Nanobody substitutions against a PaaI family thioesterase

A binder at this site on a PaaI family thioesterase faced a mixed surface of strands, loops and a helix, where hydrophobic side chains lay among acids, histidines and exposed backbone. The chemical problem was to cover the greasy parts without stranding polar groups away from water.

Target sequence: MTLQLPDGYSEIVMENPFLDLVGPIYGRDNEGRIEIGLYADDRHKNPGGVVHGGLLMTLVDNLMGATIHHTVGARYAATVSLNCDFLSATKPGEWISGIGEVTRHTRSMVFIRGDIKADDRLVMSATGIFKFLDKPTTR

Starting nanobody: QVQLVESGGGLVQAGGSLRLSCAASGFTFSSYYMAWYRQAPGKEREWVAAISSDGSSTKYADSVKGRFTISRDNAKNTVYLQMNSLKPEDTAVYYCYVIGAFYYWGQGTQVTVSA

Predicted structure:
Amino acid sequence: MTLQLPDGYSEIVMENPFLDLVGPIYGRDNEGRIEIGLYADDRHKNPGGVVHGGLLMTLVDNLMGATIHHTVGARYAATVSLNCDFLSATKPGEWISGIGEVTRHTRSMVFIRGDIKADDRLVMSATGIFKFLDKPTTR
Amino acid sequence: QVQLVESGGGLVQAGGSLRLSCAASGFTFSSYYMAWYRQAPGKEREWVAAISSDGSSTKYADSVKGRFTISRDNAKNTVYLQMNSLKPEDTAVYYCYVIGAFYYWGQGTQVTVSA
Repeated sequence: MTLQLPDGYSEIVMENPFLDLVGPIYGRDNEGRIEIGLYADDRHKNPGGVVHGGLLMTLVDNLMGATIHHTVGARYAATVSLNCDFLSATKPGEWISGIGEVTRHTRSMVFIRGDIKADDRLVMSATGIFKFLDKPTTR
Repeated sequence: QVQLVESGGGLVQAGGSLRLSCAASGFTFSSYYMAWYRQAPGKEREWVAAISSDGSSTKYADSVKGRFTISRDNAKNTVYLQMNSLKPEDTAVYYCYVIGAFYYWGQGTQVTVSA
């Protein structure tokens, strides 16, 4: 069965075993701005029947890492701090997507924000602090 | 493994033309949107152009509209950037990019436009 994606999205090609547990995850490059997205389904529910907040945190953390690597240089960065405000519940069947924006970087640190939407509704606002690594981990 | 190999760069006088190529492997090329980026010395990498998986839709940065054309050949797993009316400010290393493969960058190809 072919999944209908918003225009410009492709399945992420990088192996990420943790993301594979919740995937598939999709990516889009909107004129240089990285976006990621996922269709929520029953696997993502908490006991109350809405999408688990941890899924949104997983998405925004990965969105931020990818955005940093894409925009401020081909350097990997590790999460130091991630602060998330959960603004609205999400449900299976919704398209959950996010964009990130680096707000400032230094030689060793990056400050970034990210927003997650369910369809057109803002559901999470997040900020992150990341530290650049000396060498990327590749496998 | 995603692999991207850019070629076709060189030194050219202002007003001249170059055609860049990017050979791609390690993924189903015809299923992915592709893009070109560039990075001038001391500047952040910037988006230049993008093309849909079947080639039917293209987008361009304002600074290159009307001068650059992105295209692709899915039988050859290759994306192209035709650059016309080149200006010194187009001087940069040019990179192709697989949309959805956030961490994979090739070596790039140097384009130098002299006055």

Numbering runs sequentially along each chain, without an antibody numbering scheme. All structures and binding outcomes here were computed, and none was measured.

In the starting model, the nanobody's CDR3 lay across target I12, M14 and the helix around A66, while CDR1 met the stretch from G8 to V13. Framework residues Y37, W47 and W105 covered target D29, E31, G32 and H70. Each trial altered the best design so far, called the baseline.

Trial 1. V98W/F102S changed CDR3, where V98 had no steady contact and F102 packed against target I12, G27, I34, I36 and A66. Predicted binding was much stronger, and this became the baseline. W98 hydrogen-bonded to target S10 and covered S10 and V13, while S102 kept only I12. Binder I99 gained target G27 and I34, and binder Y33 reached target D7. The loop may have settled better with its bulk redistributed, although neither substitution was tested alone.

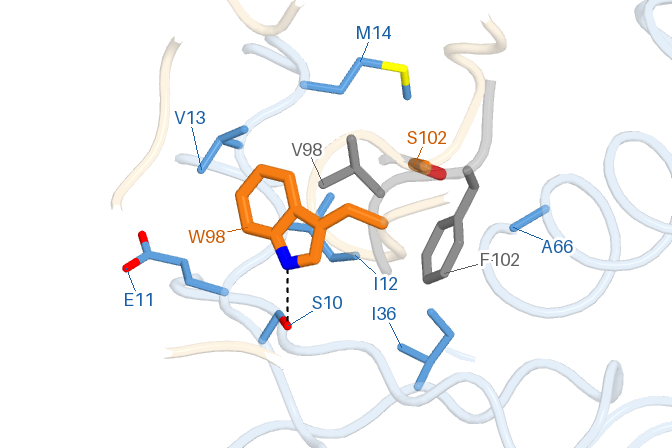
V98W/F102S near target S10, I12, V13 and A66, with old side chains gray, new ones orange and target residues blue. These views use one predicted model apiece and draw its polar contacts as dashes; the discussion ignores those that don't recur across predictions.

Trial 2. I99N replaced the CDR3 isoleucine resting on target G27, R28 and I34. The substitution was computed to be strongly unfavorable. The model could no longer place the nanobody with confidence. A polar amide probably suited this patch poorly, since burying it carries a cost unless it finds hydrogen-bond partners.

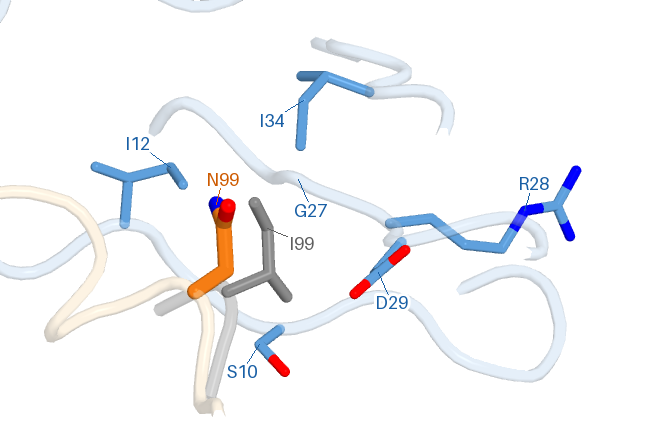
I99N overlaid on the baseline pose, with target G27, R28 and I34.

Trial 3. Y32F/K59I altered CDR1 Y32, which lay against target S10, and CDR2 K59, which formed a salt bridge with target E31. By the model, the variant was far less likely to bind. No reliable pose emerged. Losing the charge pair was a plausible cause, but it could not be separated from losing the tyrosine hydroxyl.

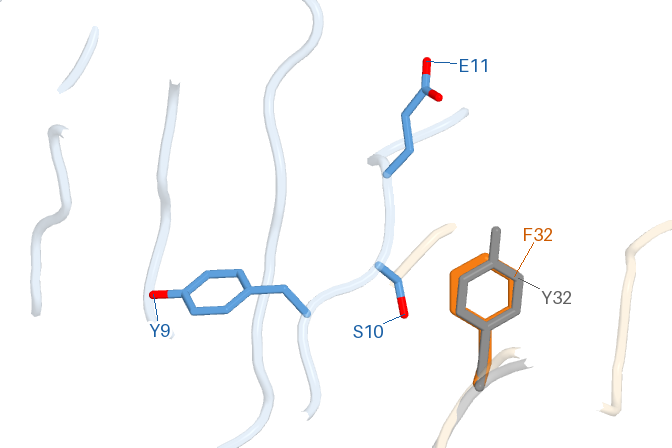
Y32F overlaid on the baseline pose, beside target Y9, S10 and E11.

Trial 4. Y32I/Y103F paired another replacement of Y32, the neighbor of target S10, with one in CDR3. There Y103 packed against target M14, A66, H69 and Y76 and hydrogen-bonded to the backbone of G65 and A66. Predicted binding was weaker. I32 only grazed S10, while F103 kept most of the ring contacts but lost Y76 and the hydrogen bonds. The missing hydroxyl at 103 may have contributed.

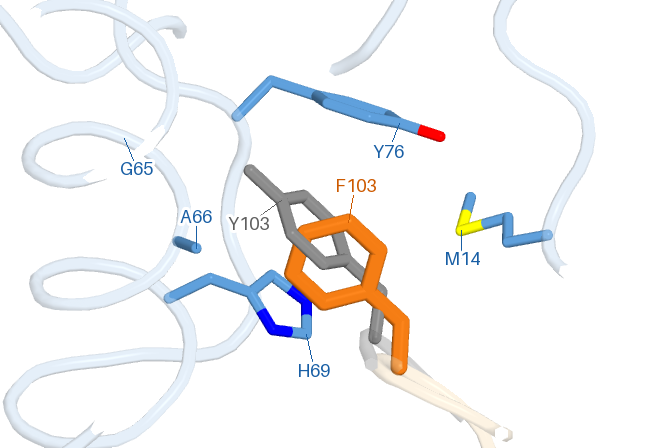
Y103F among target M14, G65, A66, H69 and Y76.

Trial 5. Y33L replaced the CDR1 tyrosine that covered target D7 and G8 and hydrogen-bonded to D7. This was predicted to destabilize the complex. L33 left those residues and merely brushed target D29, and binder S102 lost target I12. A purely hydrophobic side chain may have been a poor match for this acidic edge.

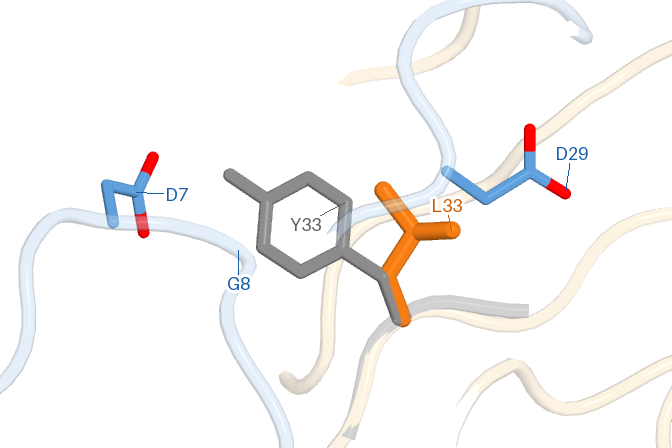
Y33L near target D7, G8 and D29.

Trial 6. Y33R/G100R put arginines in place of Y33, the partner of target D7 and G8, and CDR3 G100, whose backbone hydrogen-bonded to that of target V13. The pair was computed to be highly unfavorable. With no dependable pose, the cause remained uncertain, though a long side chain at 100 could have crowded the close backbone approach.

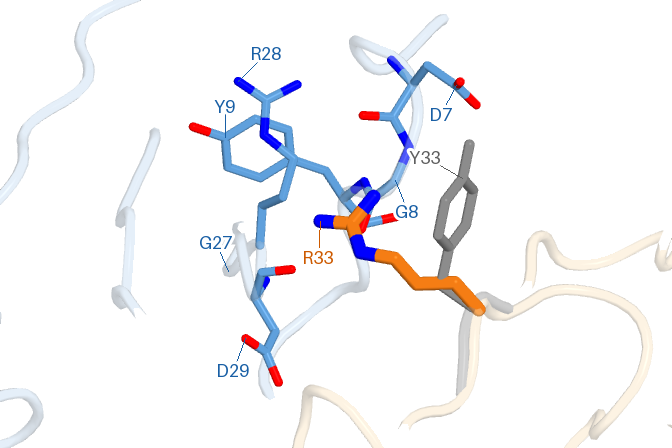
Y33R overlaid on the baseline pose, near target D7, G8 and D29.

Trial 7. Y103F, now alone, removed the hydroxyl from the ring that lay against target M14 and H69 and bonded to the G65 and A66 backbone. Predicted binding was much weaker. F103 kept the packing and gained a backbone hydrogen bond to target H69, but the bonds to G65 and A66 disappeared, as did contact between binder Y33 and target D7. The hydroxyl therefore seemed to anchor CDR3 to the helix. The contacts did not explain why trial 4 had suffered less.

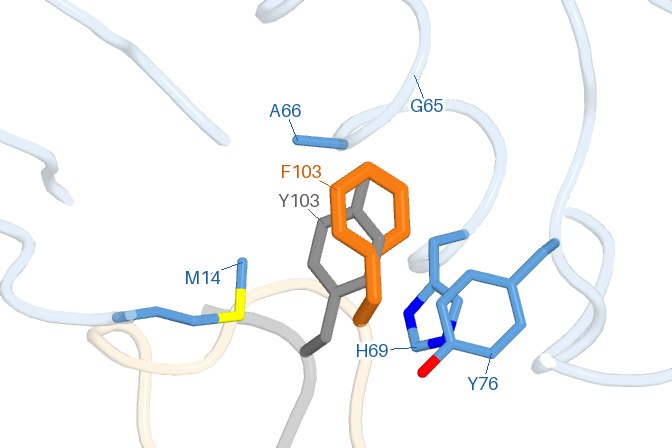
Y103F beside target M14, G65, A66, H69 and Y76.

Trial 8. G100E/S102T changed the glycine paired with target V13 and the serine touching target I12. The model made binding far less likely. It found no convincing arrangement of the complex. Either added bulk and charge at 100 or branching at 102 could have disturbed CDR3.

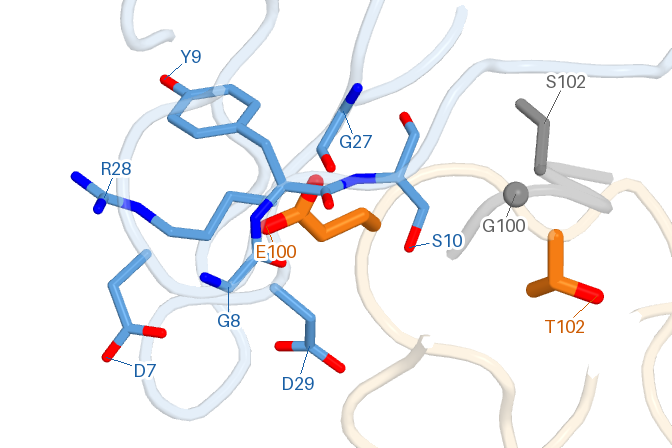
G100E/S102T overlaid on the baseline pose, with target D7, S10, R28 and D29.

Trial 9. Y33E put an acid in place of the tyrosine bound to target D7 and G8. Predicted binding was essentially unchanged, and the baseline was retained. E33 barely reached target D29, and binder W98 lost target S10, but framework E44 and R45 picked up target T71 and G73. Those gains may have offset the losses, so the tyrosine's contacts did not appear indispensable.

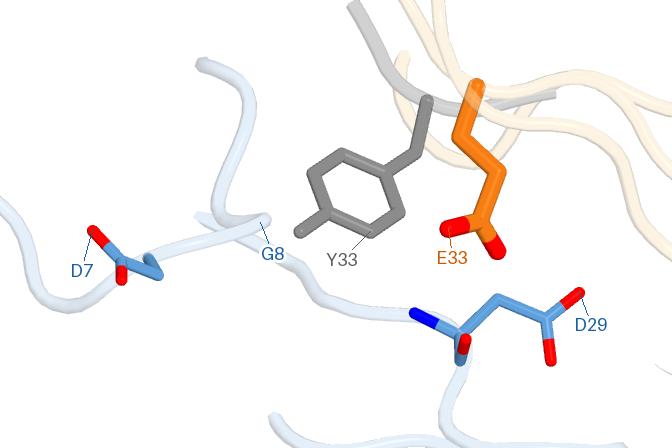
Y33E near target D7, G8 and D29.

Trial 10. I99A/Y103L shrank I99, which lay on target G27, R28 and I34, and replaced Y103, which bonded to the target helix. The combination was predicted to destabilize the complex severely. Its pose was too uncertain to read. Reduced packing at 99 and the lost phenol at 103 were both plausible causes, consistent with trials 2 and 7.

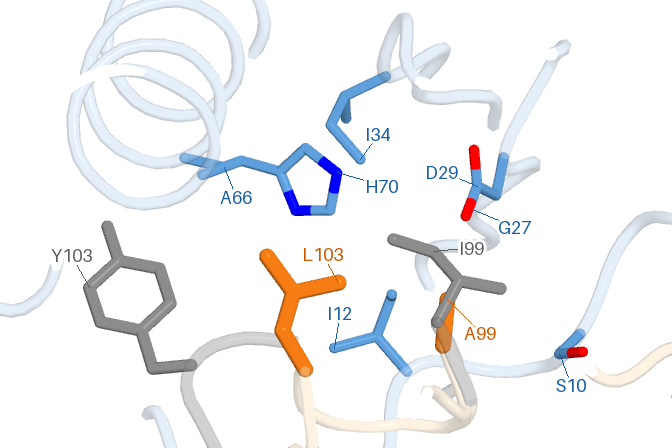
I99A/Y103L overlaid on the baseline pose, with target G27, I34, A66 and H70.

Trial 11. Y32V shortened the CDR1 residue resting against target S10. The substitution was computed to be favorable and joined the baseline. V32 hardly touched S10, binder E44 gained target V72, and binder S102 lost target I12. These small shifts did not clearly explain the gain. Perhaps the large ring was unnecessary with W98 also covering S10.

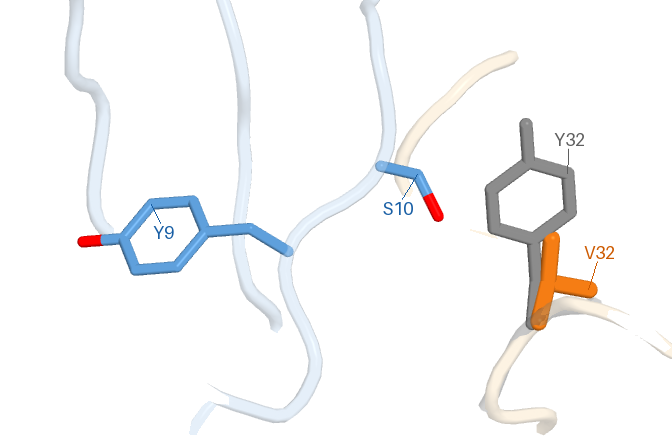
Y32V beside target Y9 and S10.

Trial 12. S53P/A101G changed a CDR2 serine and a CDR3 alanine, neither in steady contact with the target. Predicted binding was stronger, and both were carried forward. P53 still made no lasting contact, and G101 just brushed target M14. Loop shape may have mattered, since proline restricts the backbone and glycine frees it, but their separate contributions were unknown.

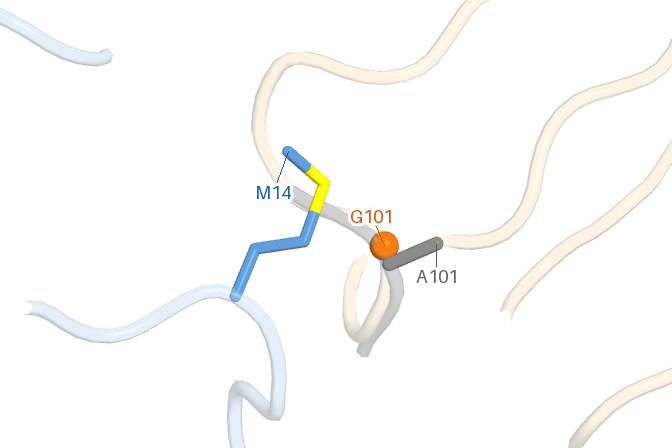
A101G near target M14.

Trial 13. Y33S/S102F removed the ring covering target D7 and G8 and restored phenylalanine at 102, where serine now touched target M14. By the model, this variant was less likely to bind. S33 had no steady contact. F102 packed against target I12, M14, I36 and A66, but binder Y103 lost its hydrogen bonds to the helix. The added bulk may have displaced that anchor, although Y33S could also have been responsible.

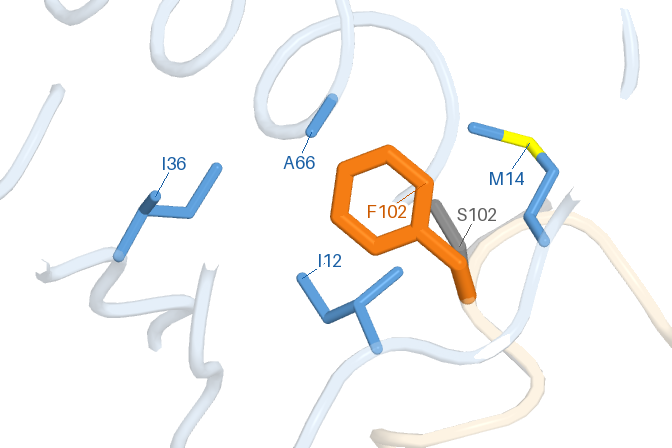
S102F among target I12, M14, I36 and A66.

Trial 14. Y33R/S102A again replaced the partner of target D7 and G8, along with the serine against target M14. Predicted binding was weaker. R33 formed a salt bridge with target D7 and a hydrogen bond to the D29 backbone, while A102 kept M14. These reasonable-looking contacts did not explain the decline, a reminder that a new salt bridge need not improve a design.

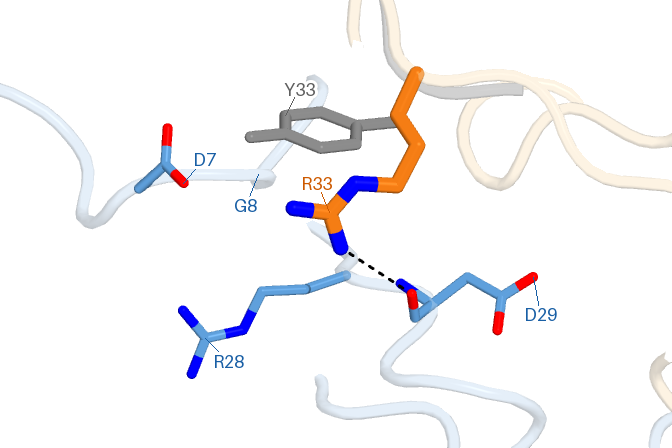
Y33R near target D7, G8, R28 and D29.

Trial 15. Y33N/G100N introduced amides at Y33, which covered target D7 and G8, and G100, which paired with target V13. The result was computed to be strongly unfavorable. N33 bonded to the target G8 backbone, and N100 turned to target S10 and I12, losing the V13 pairing. Binder W98 lost S10, and binder Y103 lost its bond to G65. N100 may have competed with W98, though its effect was not isolated.

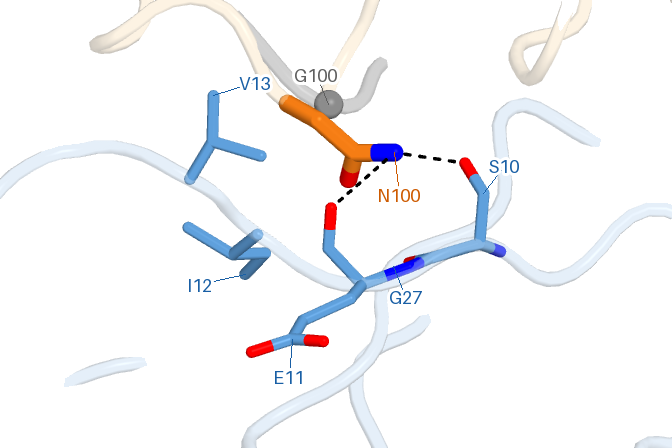
G100N among target S10, I12 and V13.

The best design came from trial 12 and carried Y32V/S53P/V98W/A101G/F102S. Its predicted binding was much stronger than the starting nanobody's, with a confidently modelled interface.

Final nanobody: QVQLVESGGGLVQAGGSLRLSCAASGFTFSSVYMAWYRQAPGKEREWVAAISPDGSSTKYADSVKGRFTISRDNAKNTVYLQMNSLKPEDTAVYYCYWIGGSYYWGQGTQVTVSA

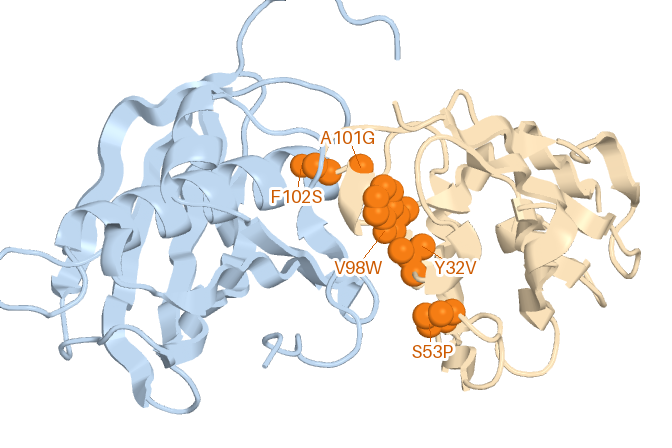
The final complex, with the target pale blue, the binder pale orange and side chains that differ from the start as orange spheres.

The predictions favored an interface centered on CDR3. The clearest preferences were hydrophobic isoleucine at binder 99, against target G27, R28 and I34, and tyrosine at 103, with its hydroxyl available to the helix backbone. Tryptophan at 98 over target S10 and V13, glycine at 100 and serine at 102 were also favored, on evidence from paired substitutions.

Around that core, the predictions favored valine over tyrosine at binder 32, and proline at 53 together with glycine at 101. Nothing tried improved on Y33, although glutamate matched it. Binder K59 paired with target E31, while Y37, W47, Y97 and W105 covered the area around target G32 and H70, their roles not individually tested. The changes to avoid were a polar amide at 99, loss of the hydroxyl at 103, leucine at 33 and, less certainly, any larger residue at 100.